The target is a DUF1311 domain-containing protein from Campylobacterota, and the sequence used here may be only one domain of it.

Target sequence: MKKFLLLAIVSLAFADMKTSQIVAIDAIIQTYKSRLACLENNEANFCIDKFPLDQRSDTLAKTFAMSFPKAFYASKLQRDIKILEKQKLCFGRAVSEIEAKKCFNQF

Its site is mostly helical. Leu60, Phe64, Phe68 and Phe72 form one hydrophobic stretch, and Ile83, Leu84, Phe104 and Phe107 another. The charged residues include Lys76, Arg79 and Asp80.

The binder is a 93-residue minibinder with this starting sequence: SELKELLKLLYKLLKKAYKNGNPEDFKKLFRMMFRIYKFVEKSKGLSPKKKDRVFDFLSRIFFMLEHGYDYDFVEDFFERFLEDFDDDDDDDD

Folding the sequences together gives this model.
């Protein structure tokens, strides 16, 4: 009896973790897509400020954007979105924590 | 090749930046990434496919830095890239 209840609790915790990770990945994808659209008519620093993620990530993104041409930052965002889409699909398919952790290795 | 030497220097700077964690070492890392970008962009000896592989590599390093990937993962990724790129370096004329 207790073993089956513990297995059910662990399974619900894993499903909740997967859902939270997929939602987080989707939020990043939408932010990057918004930045891409913004870059058509605006400078990279403005677009990062308009569509922020978090202080650490945005500081690094601005450092990248200051160092590289706007077109290369746009290309980087397109590549990042492809990586994140793959990771999202991987999390959707994962049936164990070991499989889910490997999803971050999908490049 | 000169690109291979630049990539080896980048590897050393990446290791130092992660070990020390200070802003100056990250500045040096980013400057070397830009130097590699410019070298590849201006190169006449690299195919468009090989240039894209380097640009993709630079983008993925930055992605991992932005998203807080552990050094062991970034180091493994870098080492695999160097291994594969070194095998192709002499074939792309």

Its second helix lies against the target's Thr63, Ser67 and Phe68. Its third helix spans much of the site, and the following loop and fourth helix meet the target's C-terminal end.

Every structure and every conclusion about binding here comes from computational prediction, not measurement. Mutations always refer to the binder, and each variant is compared with the parent sequence, meaning the best design so far.

For R60K with F63N, the predicted outcome is a large loss of affinity. In the parent, the binder's Phe63 rests against the target's Asp80, Ile83, Leu84 and Phe107, and the binder's Arg60 also meets Phe107. Lysine keeps the charge, but asparagine replaces a broad nonpolar ring with a small amide, which seems the likelier problem. The variant has no reliable pose in which to check this.

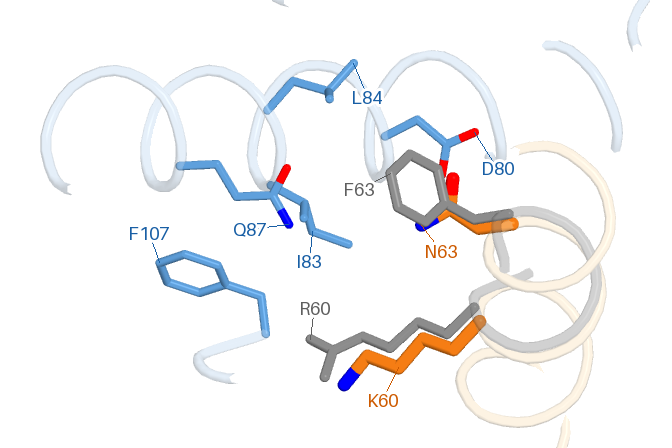
F63N and R60K near the target's Ile83, Leu84 and Phe107, with old side chains in gray, new ones in orange and target residues in blue. These views use one predicted model apiece and draw its polar contacts as dashes; the text goes by what most predictions agree on, which may be fewer bonds.

With R60M and H67P, predicted affinity is severely compromised. The binder's Met60 still reaches the target's Phe107 and adds Ile83. However, the binder's His67 lies against the target's Ile28 and hydrogen-bonds to Tyr32, whereas proline only grazes them. Proline also disrupts helices, which may explain why the distant salt bridge from binder Asp52 to target Arg79 disappears.

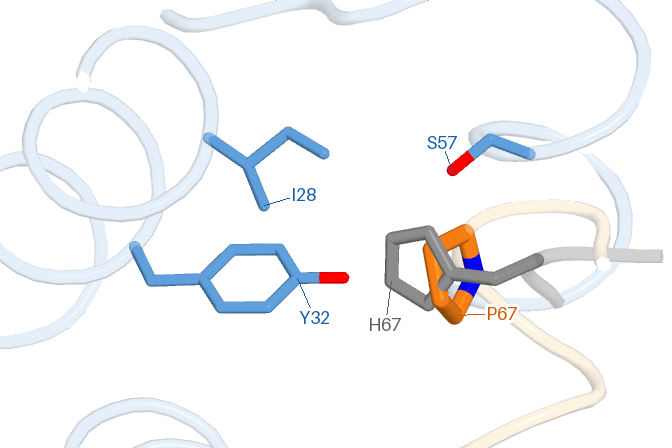
H67P beside the target's Ile28, Tyr32 and Ser57.

The pair F34W and Y69A is predicted to be highly unfavorable for binding. On the second helix, tryptophan stays on the target's Phe68 and trades Ser67 for Pro69. In the binder's loop, Tyr69 covers the target's Phe104 and hydrogen-bonds to its backbone and to Gln87. Alanine does none of this, so the loop mutation is the more obvious suspect.

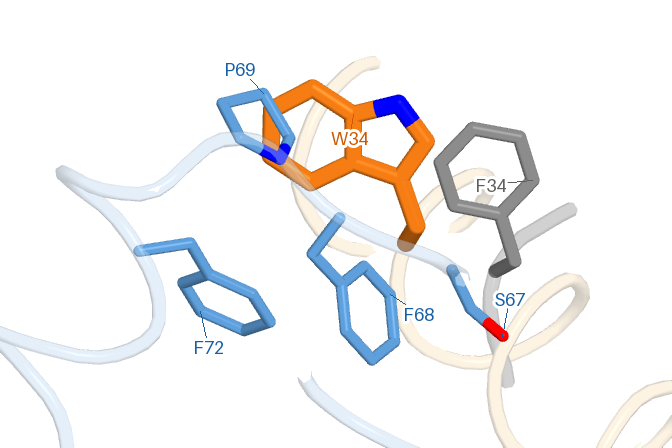
F34W beside the target's Ser67, Phe68, Pro69 and Phe72.

The variant with Y37F, F63H, E66N and F77L is modelled to engage the target far less strongly than the parent, and its placement is uncertain. Histidine puts a more polar ring where the binder's Phe63 meets the target's Ile83 and Leu84. Asparagine lacks the charge with which binder Glu66 pairs with target Lys76. The other mutations trim side chains that touch the target's Phe68 and Phe107, so no single cause stands out.

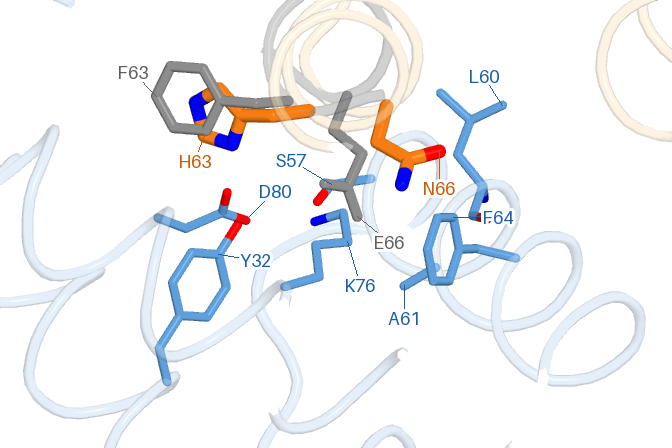
F63H and E66N, with the variant laid onto the parent's pose, near the target's Tyr32, Phe64, Lys76 and Asp80.

For F34R with F55Y, the predicted outcome is a gain of affinity. The binder's Phe34 lies against the target's Ser67 and Phe68, while arginine stays on Ser67 and hydrogen-bonds to its backbone. A long side chain with a polar tip plausibly suits this end of a target helix. Binder Tyr55 keeps the ring contact with target Phe72, and binder Glu66 gains a hydrogen bond to target Ser57. Both mutations enter the parent sequence.

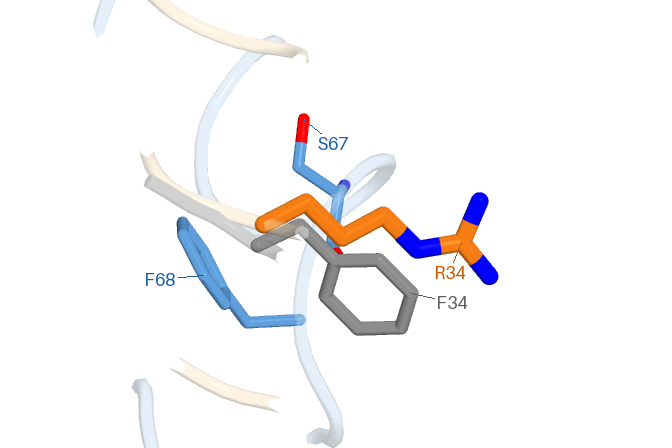
F34R beside the target's Ser67 and Phe68.

With N22E, Y37E, F62G and L65I, predicted affinity is improved. The binder's position 22 has no lasting target contact before or after. Its Glu37 still lies on the target's Phe68 and Phe72, but gives up the tyrosine's contact with Pro69. Glycine removes a ring that meets the target's Phe64, Phe68 and Lys76. Binder Ile65 keeps a backbone hydrogen bond to target Arg56 and adds contact with Leu60.

Meanwhile the binder's Phe26, Lys27 and Phe30 gain contacts with the target's Leu60, Thr63 and Phe64, respectively. Removing bulk may let the second helix settle closer, although no mutation is tested alone. All four are carried forward.

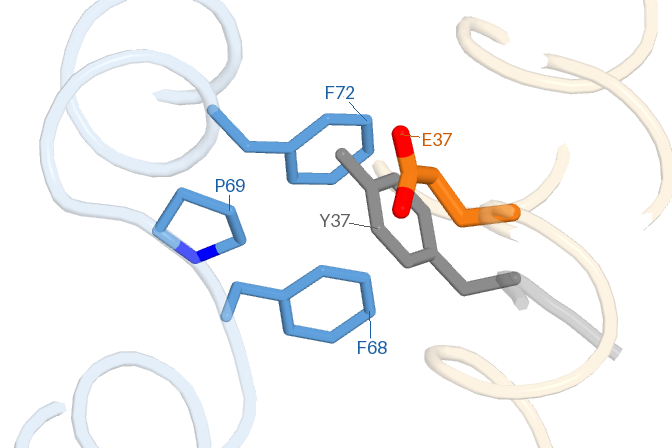
Y37E beside the target's Phe68, Pro69 and Phe72.

R31Q with E66I is predicted to be neutral for binding. Either residue at binder position 31 only brushes the target's Ser67. At binder position 66, isoleucine gives up hydrogen bonds to the target's Tyr32 and Ser57 and the salt bridge to Lys76. It also removes a negative charge near target Asp80, gains contact with Leu60 and Ala61, and keeps the backbone bond to Arg56. These effects may cancel, and the parent sequence is retained.

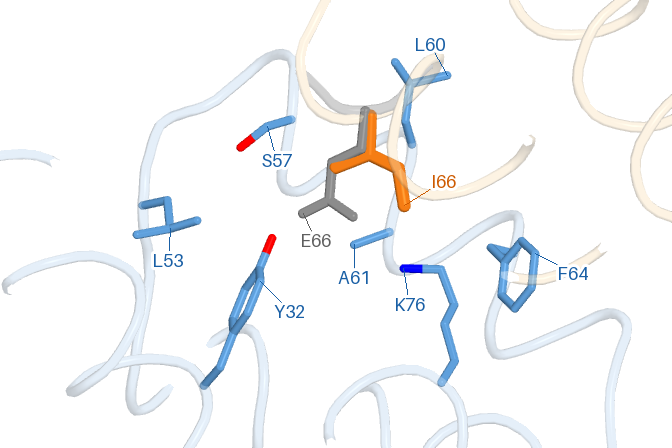
E66I among the target's Tyr32, Ser57, Leu60, Ala61 and Lys76.

The R60M and F63K variant is expected to engage the target much less strongly than the parent. Binder Met60 preserves the arginine's contacts with the target's Ile83 and Phe107. Binder Lys63 reaches the target's Asp80 and Leu84, but loses Ile83 and Phe107, and the binder's Tyr69 loses its hydrogen bonds. A positive charge near Asp80 apparently cannot replace the ring.

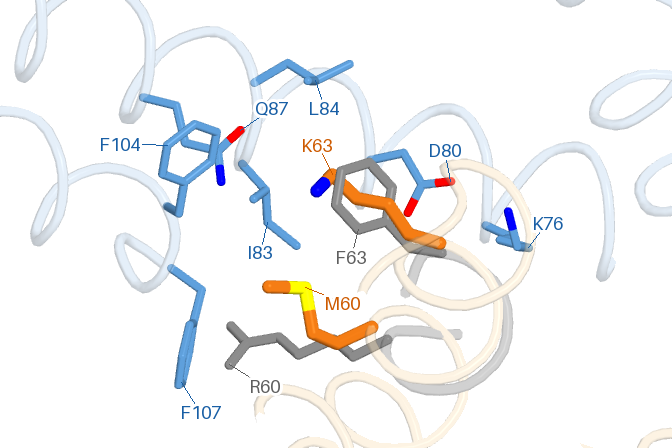
F63K and R60M near the target's Asp80, Ile83, Leu84 and Phe107.

For E37H, S59M, G62F and H67Q, the predicted outcome is a loss of affinity. Binder His37 adds the target's Pro69, and binder Met59 extends from the target's Lys76 to Phe72, Ser75 and Arg79. The restored binder Phe62 meets the target's Leu60, Ala61, Phe64 and Lys76, while binder Gln67 keeps the bond to target Tyr32 but leaves Ile28. The salt bridge from binder Asp52 to target Arg79 is lost, so the added bulk may displace the helices. More contact need not mean a better fit.

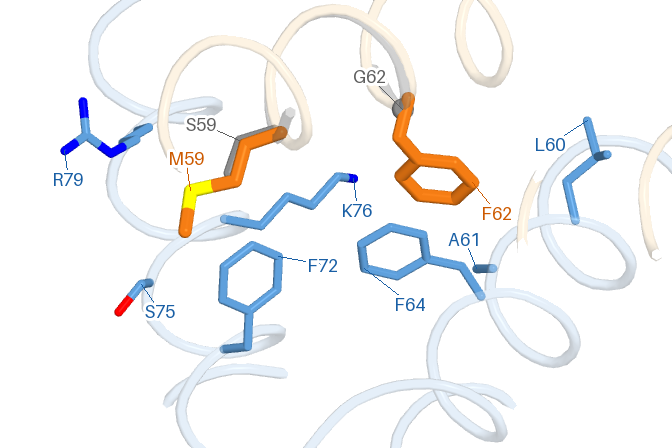
S59M and G62F near the target's Leu60, Phe64, Phe72, Lys76 and Arg79.

With K27H, R34T, D56E and E66L, predicted affinity is badly compromised. Histidine shifts binder position 27 from the target's Thr63 to Ser67, and the short threonine at 34 keeps only target Phe68, losing Ser67 and Pro69. Glutamate has the charge of binder Asp56 but fails to pair with target Arg79, as does binder Asp52, which suggests that geometry matters as well as charge. Binder Leu66 meets the target's Leu60, Ala61 and Lys76 but loses the glutamate's polar bonds, including the backbone bond to Arg56.

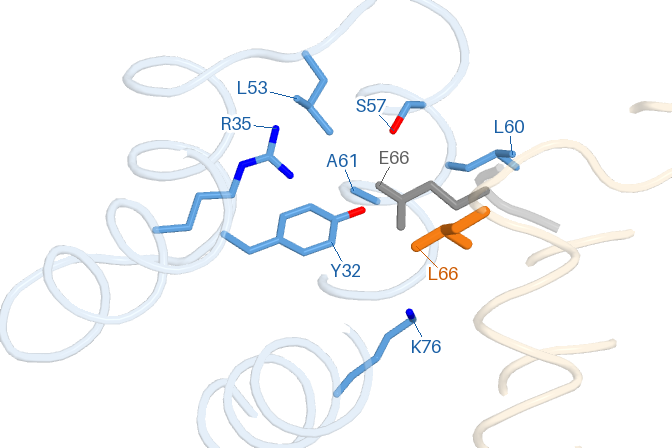
E66L among the target's Tyr32, Ser57, Leu60, Ala61 and Lys76.

P23L with H67Q is computed to be neutral for binding. Leucine gives binder position 23 new contact with the target's Thr59 and Thr63. Glutamine again leaves the target's Ile28 but keeps the hydrogen bond to Tyr32, so that bond may matter more than the histidine ring. Neither mutation is kept.

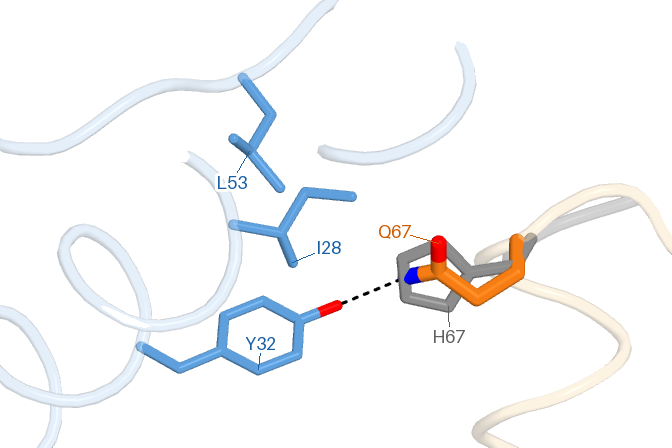
H67Q beside the target's Ile28, Tyr32 and Leu53.

The variant with F30M, E37S, G62N and F77L is modelled to engage the target far less strongly than the parent. Binder Met30 keeps the target's Thr63 but loses Phe64, and binder Ser37 hardly reaches the target's Phe68 and Phe72. Binder Leu77 lets go of target Phe107. Asparagine fills the glycine's space against the target's Phe64 and Lys76, but this apparently cannot offset the thinner cover on the target's aromatic rings.

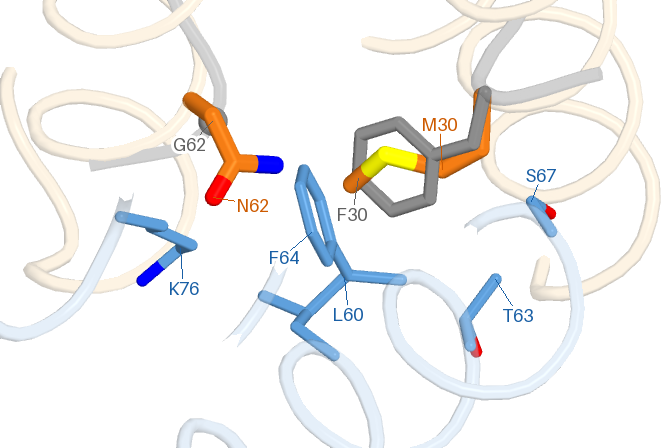
F30M and G62N near the target's Leu60, Thr63, Phe64 and Lys76.

For F30L, D52N, F63M and Y69R, the predicted outcome is a large loss of affinity, with no dependable pose. The binder loses the rings that meet the target's Phe64, Ile83 and Phe104, along with one charge paired with Arg79. Methionine is nonpolar but lacks the flat shape of binder Phe63, though its share of the loss cannot be separated.

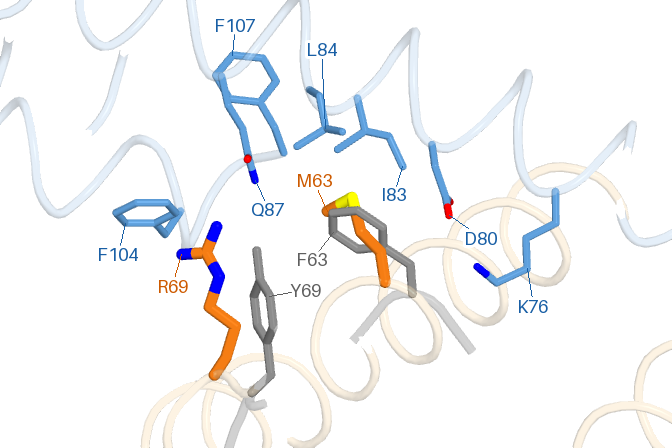
F63M and Y69R near the target's Ile83, Leu84, Gln87, Phe104 and Phe107.

With R60I and F73Q, predicted affinity is essentially unaltered. Isoleucine at binder position 60 keeps the target's Phe107 and drops Ile83, while glutamine at 73 loses most of the ring's contact with target Asn105. Neither the arginine's charge nor this ring seems essential. The parent sequence stands.

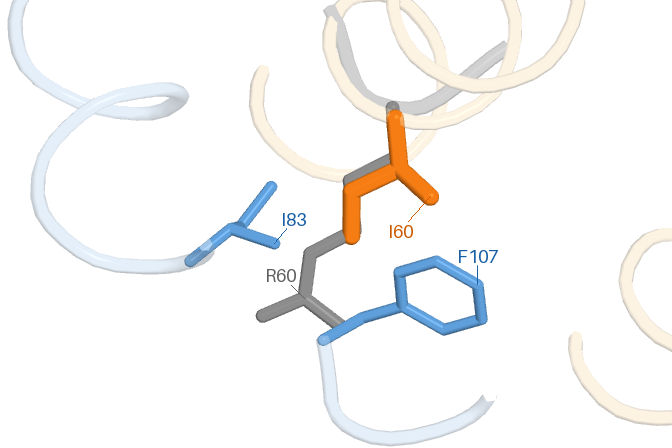
R60I beside the target's Ile83 and Phe107.

R34H with E66L is predicted to be very unfavorable for binding. Binder His34 meets the target's Phe68 and Phe72 but leaves Ser67 and Pro69. Binder Leu66 again loses the backbone bond to target Arg56, which isoleucine preserves, so side-chain shape may matter here. Both E66L variants also replace binder Arg34, however, and either mutation could be responsible.

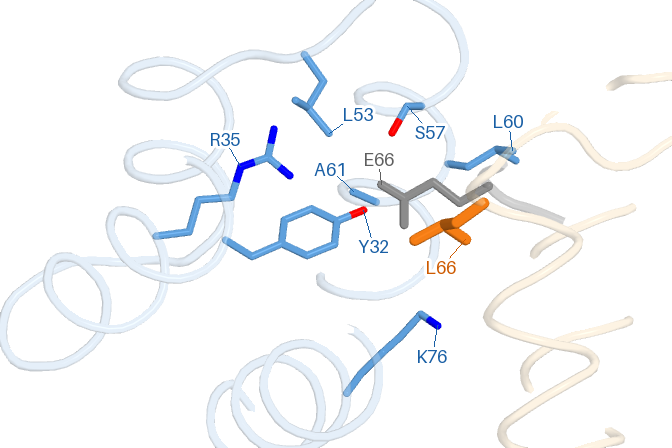
E66L near the target's Tyr32, Arg35, Ser57, Leu60 and Lys76.

The variant with K27E, D56M, R60V and F63T is expected to engage the target less strongly than the parent. Binder Glu27 and Val60 keep the target's Thr63 and Phe107, respectively. Binder Met56 touches target Arg79 but cannot form a salt bridge, and the bridge from binder Asp52 goes too. Threonine at binder position 63 hydrogen-bonds to the target's Lys76 and Asp80 but abandons Ile83, Leu84 and Phe107. Those bonds may explain why the predicted loss is milder than in the other variants lacking this ring.

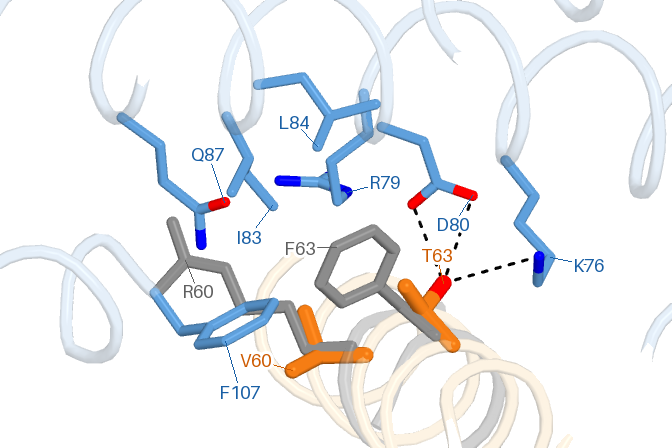
F63T and R60V near the target's Lys76, Asp80, Ile83 and Phe107.

The best design overall carries N22E, F34R, Y37E, F55Y, F62G and L65I. It has a confidently modelled interface and is predicted to bind far better than the starting design.

Final sequence: SELKELLKLLYKLLKKAYKNGEPEDFKKLFRMMRRIEKFVEKSKGLSPKKKDRVYDFLSRIGFMIEHGYDYDFVEDFFERFLEDFDDDDDDDD

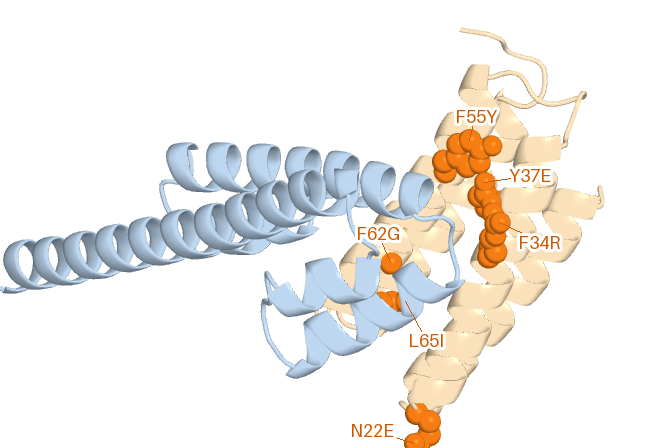
The final complex, with the target in pale blue, the binder in pale orange and side chains that differ from the start as orange spheres.

What the predictions favor, with the caution that mutations always come in groups, is aromatic cover for the target's hydrophobic patches. Binder Phe63 suits the target's Ile83, Leu84 and Phe107, and binder Tyr69 suits the target's Phe104 and Gln87. Every variant replacing either fares worse. The binder's Phe30, Tyr55 and Phe77 cover the target's Phe64, Phe72 and Phe107, respectively.

Around these rings, the predictions favor binder aspartates at 52 and 56 facing target Arg79, arginine at 34 by target Ser67, and histidine or glutamine at 67 for target Tyr32. They also favor glycine at binder position 62 together with Glu37 and Ile65, and glutamate or isoleucine at 66 with the backbone bond to target Arg56 intact. Binder positions 31, 60 and 73 appear more tolerant. The changes to avoid are proline at 67, a smaller or polar residue at 63, renewed bulk at 62, and anything that breaks the salt bridges to the target's Arg79.